Engineer: The target is a DUF4440 domain-containing protein from Chloroflexota, possibly just one domain of it. Its sequence is: MSDALPTDQEILALLDRHLSSIWAGDLAAYSATTAPDVTFFEWYISTQRIDGLEFHLRETAANRRAAEDKRLAGRRYEVEHEVLAPKVQLYGEVAIVTYTLLMRYTTDEGVRHTEHNETRVFHREDGGWRLVHCHKSPMWPAPHHPLAGKAE

The starting design, a 68-residue minibinder, is: MKYKTKQELVQELISAIISGEEIDGKIIKYAHKHGYFTKERLEFFREIFKDVDDEAVKVLDKMIAAYN

Where does it sit?

Analyst: On the target's loop from Y44 to D51 and a helical stretch that includes F55, R58, E59 and R65. Binder helix 1 makes most of the contacts. Every structure and binding effect here is computed, and none is measured.

Engineer: Would S15A with I48Y make a stronger or a weaker candidate?

Analyst: Much stronger, the predictions suggest. In helix 1, alanine still rests against target F55 but gives up serine's hydrogen bond to target R58, which now forms a salt bridge with binder E12. In helix 3, Y48 grazes target Y44 and I45, where isoleucine has no lasting contact. Either change could be responsible, and both enter the parent sequence.

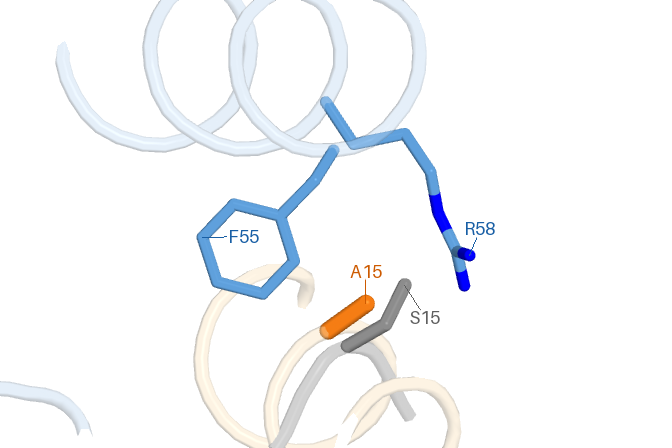
S15A beside target F55 and R58, with the old side chain gray, the new one orange and target residues blue. Dashes in these pictures mark polar contacts in a single prediction; the discussion ignores those that don't recur across predictions.

Engineer: What would you expect I18V with F44I to do to binding?

Analyst: Probably strengthen it. The smaller V18 keeps its contact with target E59 and lets go of target F55, while binder position 44, in helix 3, has no stable target contact either way. The contacts don't explain the gain. Both changes join the parent sequence.

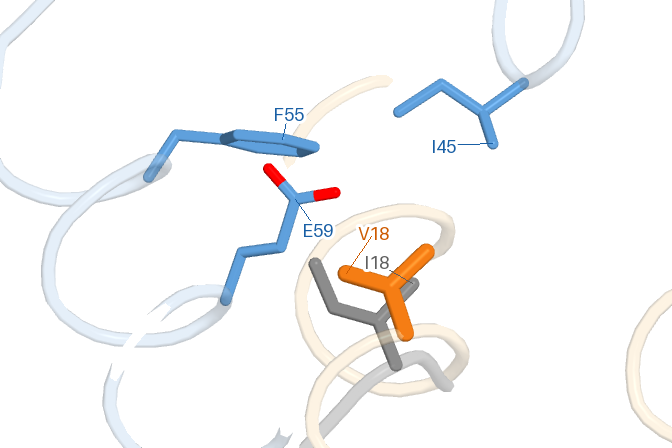
I18V with target I45, F55 and E59.

Engineer: Does S19A with F45H leave binding unchanged?

Analyst: No, predicted binding goes down. Binder position 19 keeps its hydrogen bond to target R65, since that uses its backbone. In helix 3, histidine trades phenylalanine's packing against target I45 for a hydrogen bond to that residue's backbone, perhaps a poor exchange beside a hydrophobic side chain.

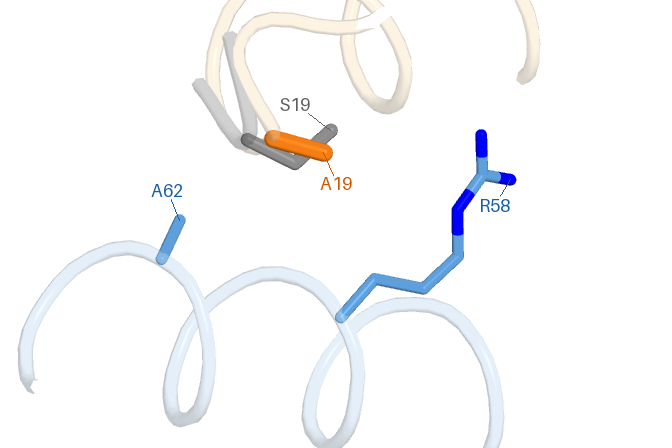
S19A with target R58 and A62.

Engineer: Is it correct that R41Q with D51E outperforms the parent sequence?

Analyst: No, modelled performance is on par. Binder position 41 loses a faint contact with target T47. In the binder's loop, D51 only brushes target K70, whereas the longer glutamate forms a salt bridge and a backbone hydrogen bond with target R75. That brings no net benefit, so the parent sequence stays.

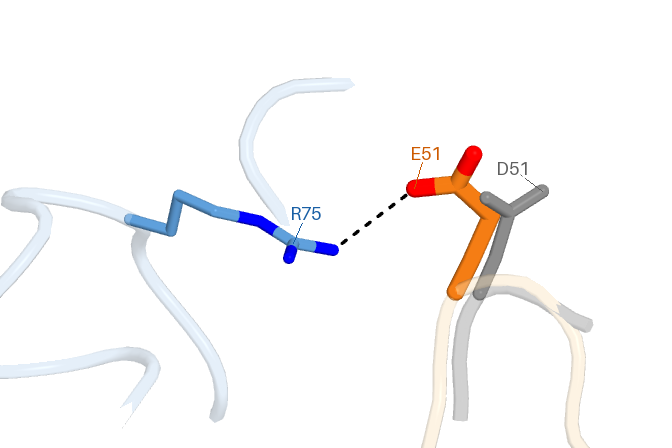
D51E with target R75.

Engineer: Say whether K6Q with F45H raises binding.

Analyst: It doesn't; it is predicted to lower it. Neither lysine nor glutamine at binder position 6 holds a target contact. H45 again swaps packing on target I45 for a hydrogen bond, making it the likelier cause.

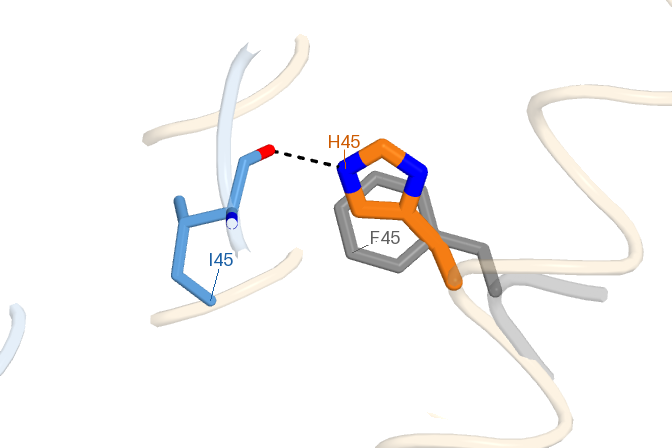
F45H with target I45.

Engineer: Does V10T with S19A weaken binding?

Analyst: No, computed binding looks unaffected. Threonine, shaped much like valine, still lies against target Q48. A19 keeps the backbone bond to target R65 and adds contact with target R58. This suggests S19A is tolerated and F45H drives their earlier joint loss.

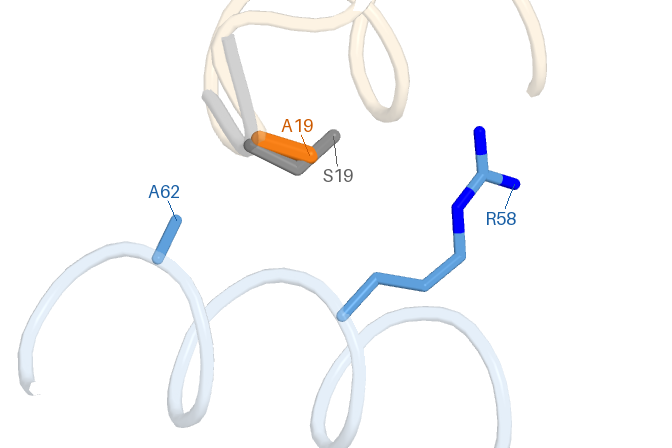
S19A with target R58 and A62.

Engineer: Is K6Q with I14M a stronger or a weaker candidate?

Analyst: Far weaker, going by the model. Q6 just grazes target Q48. Binder I14 nestles against target S46 and F55, while methionine meets I45 and F55. Binder Q7 and V10 also lose a hydrogen bond and packing, respectively, with target Q48, so the longer side chain may unseat helix 1.

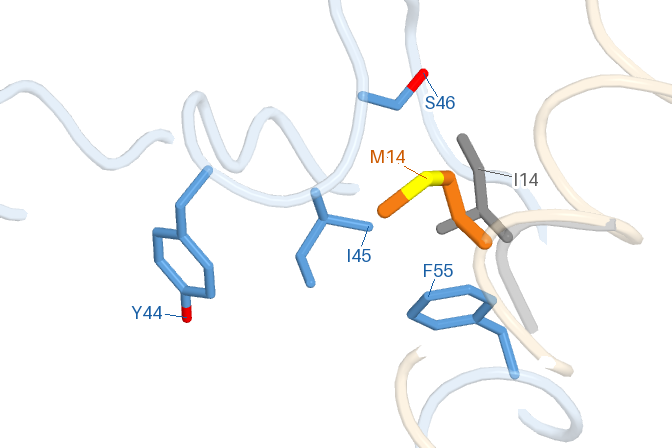
I14M with target Y44, I45, S46 and F55.

Engineer: What should F45H with D51E do to binding?

Analyst: Probably weaken it. H45 hardly reaches target I45, and E51 finds no lasting partner this time. Binder Y48 and F49 now lean on target I45, apparently without making up for the phenylalanine.

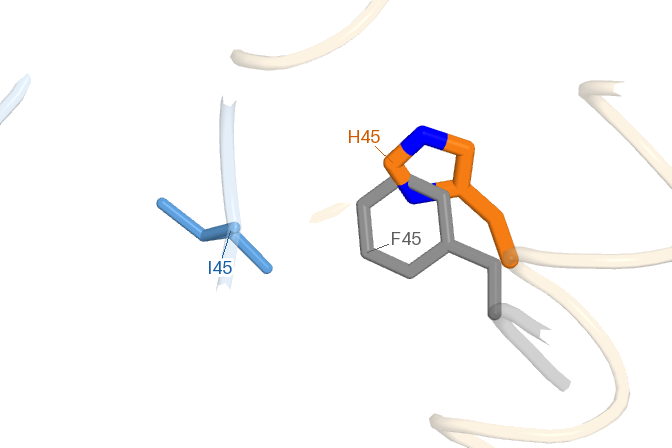
F45H with target I45.

Engineer: Does S19T with E21S leave binding unchanged?

Analyst: No, predicted binding falls sharply. T19 keeps the backbone bond to target R65 and adds packing with target R58 and A62. But serine, short and uncharged, cannot replace the salt bridge from the binder's loop residue E21 to target R58. That loss is the likelier cause, though threonine could contribute.

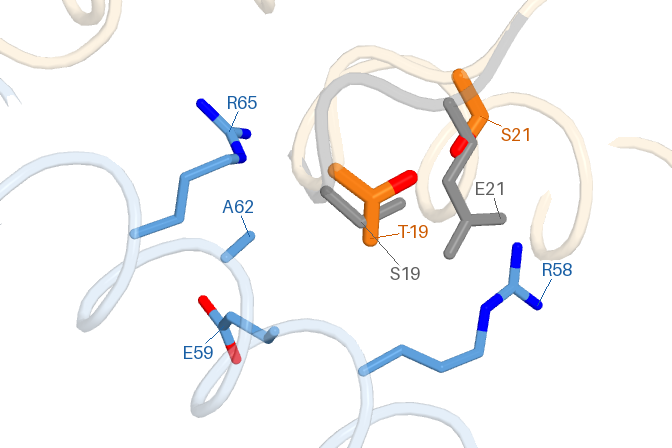
S19T and E21S with target R58, E59, A62 and R65.

Engineer: Am I right that I14K with F45H outperforms the parent sequence?

Analyst: No, it is predicted to underperform badly, and the binder cannot be placed reliably. The changes remove the side chains that pack against target S46, F55 and I45. The drop exceeds those of the earlier F45H candidates, so I infer that a charge suits position 14 poorly.

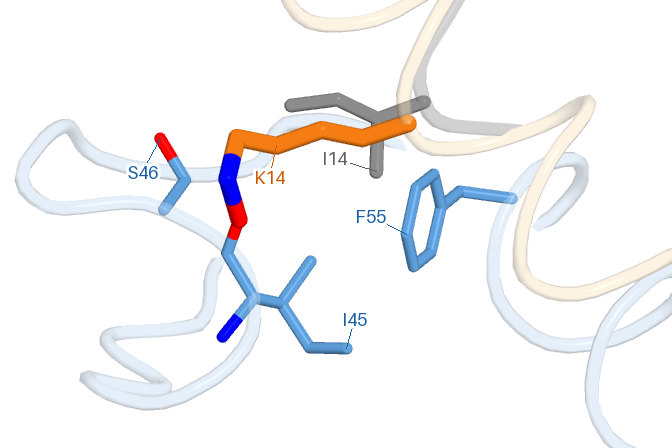
I14K with target I45, S46 and F55.

Engineer: Say whether D53E with E55T raises binding.

Analyst: It doesn't; expected binding is far lower. The binder's loop residue D53 forms a salt bridge with target R65 and touches target A66, while glutamate merely skims A66. In helix 4, threonine loses E55's packing against target R65. Binder V52's backbone bond to target K70 goes too. Keeping the charge at 53 is not enough here, although the two changes can't be separated.

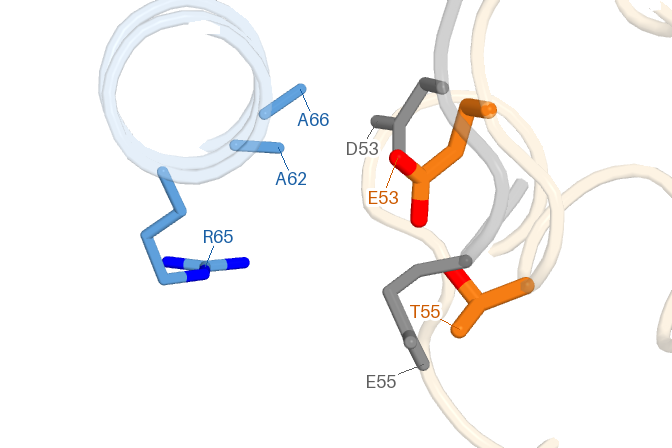
D53E and E55T with target A62, R65 and A66.

Engineer: Does F45H with E55Y weaken binding?

Analyst: Yes, in the prediction it does. Y55 still lies against target R65, and H45 both packs against target I45 and bonds to its backbone. The contacts offer no clear reason, but the pattern suggests histidine is a poor substitute even when it packs.

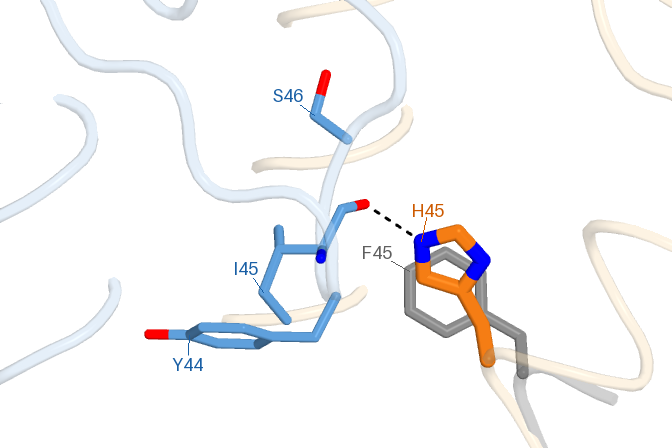
F45H with target Y44, I45 and S46.

Engineer: Would E12A with V18Q be stronger or weaker?

Analyst: Much weaker, it seems, with no trustworthy bound arrangement predicted. Alanine cannot make E12's salt bridge to target R58, and a longer, polar glutamine replaces the valine beside target E59. Either could be at fault.

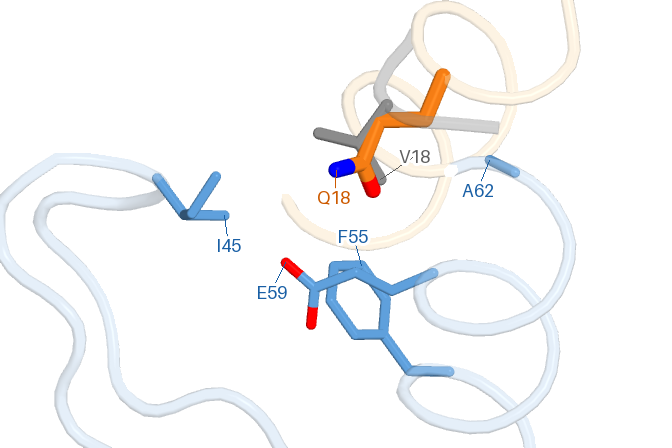
V18Q with target I45, F55, E59 and A62.

Engineer: What do you expect from I14L with A15S?

Analyst: Probably much weaker binding. Leucine keeps target S46 and F55 and adds target I45. Serine still touches F55 and regains its hydrogen bond to target R58, while binder E12's salt bridge disappears. Serine may draw the arginine away from a better partner, and leucine's different branching may fit less well.

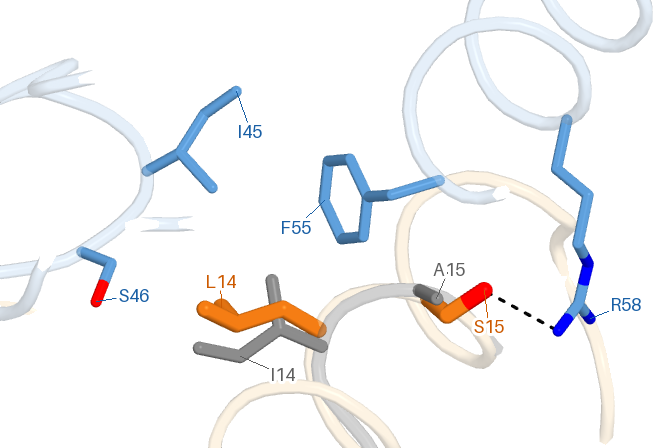
I14L and A15S with target I45, S46, F55 and R58.

Engineer: Does A15G with V52E leave binding unchanged?

Analyst: No, modelled binding drops. Without alanine's methyl, G15 only skims target F55 and R58, and glycine tends to loosen helices. E52 replaces valine's backbone bond to target K70 with a salt bridge. Target R58 gains a hydrogen bond from binder S19 but loses binder E12.

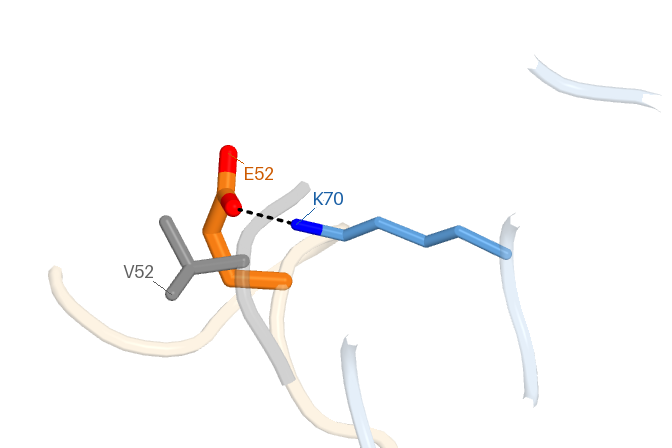
V52E with target K70.

Engineer: Is it correct that A15S with V52E beats the parent sequence?

Analyst: No, it is predicted to underperform. E52 again pairs with target K70, and S15 again bonds to target R58 as E12's bridge vanishes. The loss is smaller than with I14L and A15S, which suggests leucine carries a cost of its own.

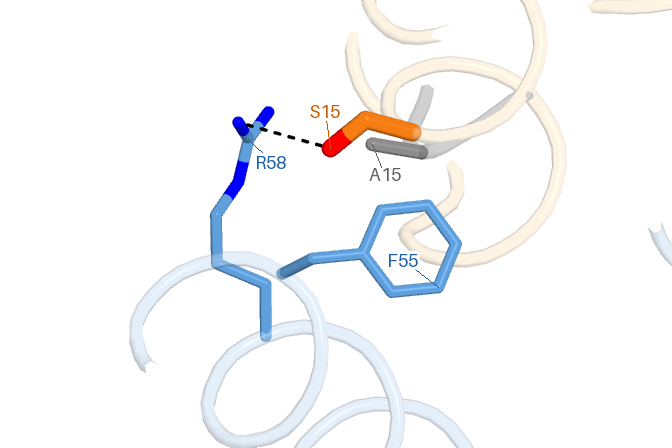
A15S with target F55 and R58.

Engineer: Say whether E12A with Y48W raises binding.

Analyst: It doesn't; computed binding is far lower. Tryptophan rests on target Y44 as tyrosine does, but A12 loses the salt bridge to target R58. Both E12A candidates fare very poorly, which points to that bridge without clearing tryptophan.

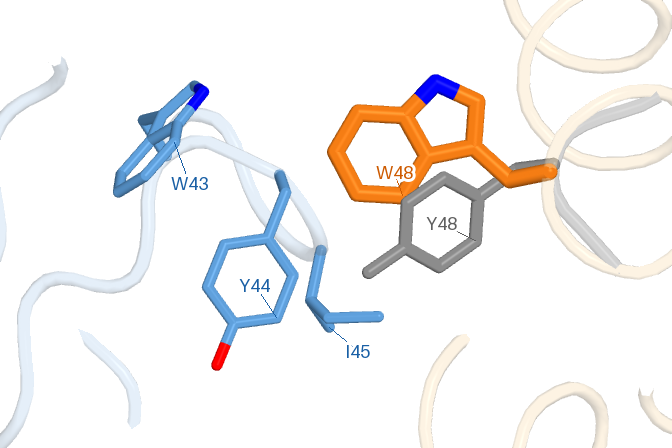
Y48W with target W43, Y44 and I45.

Engineer: Does I14V with R41E weaken binding?

Analyst: No, predicted binding looks unaffected. Valine keeps target F55 and touches target I45 instead of S46, while E41 gives up only arginine's faint contact with target T47. Valine branches next to the backbone like isoleucine, which may be why it is tolerated. The parent sequence stays.

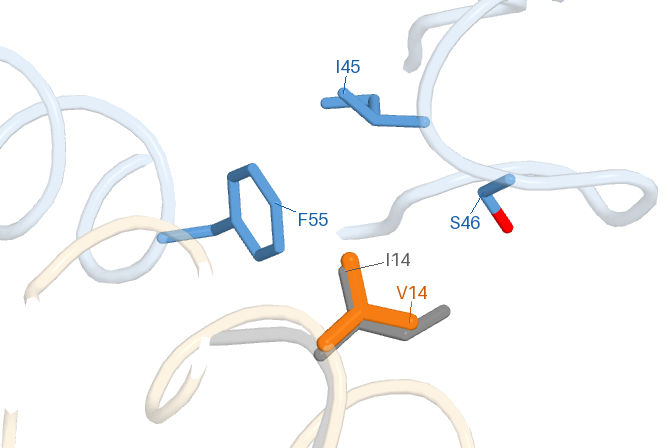
I14V with target I45, S46 and F55.

Engineer: Which design comes out best overall?

Analyst: The one carrying S15A, I18V, F44I and I48Y, which has a confidently modelled interface and is predicted to bind far better than the start: MKYKTKQELVQELIAAIVSGEEIDGKIIKYAHKHGYFTKERLEIFREYFKDVDDEAVKVLDKMIAAYN

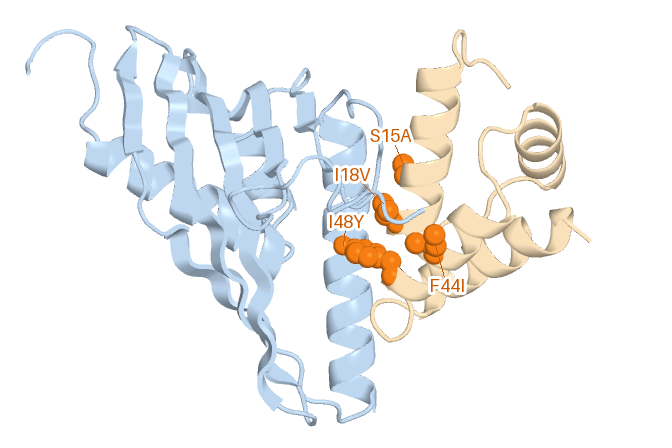
The final complex, with the target pale blue, the binder pale orange and side chains that differ from the start as orange spheres.

Engineer: So what does this target want from a binder?

Analyst: The predictions favor compact hydrophobic side chains on binder helix 1: isoleucine or valine at 14 and alanine at 15 against target F55, and valine at 18 beside target E59. Binder Q7, V10 and Q11 hold the target's loop from Q48 to D51, and the aromatic F45 and Y48 cover target I45 and Y44. Acidic binder residues meet the target's arginines, with E12 and E21 at R58, and D53 and E55 at R65.

The predictions argue against removing those acids, against histidine at binder position 45, methionine, leucine or lysine at 14, and serine or glycine at 15. New salt bridges from binder positions 51 and 52 bring no computed gain. Every change comes paired with another, so these single-position preferences remain inferences.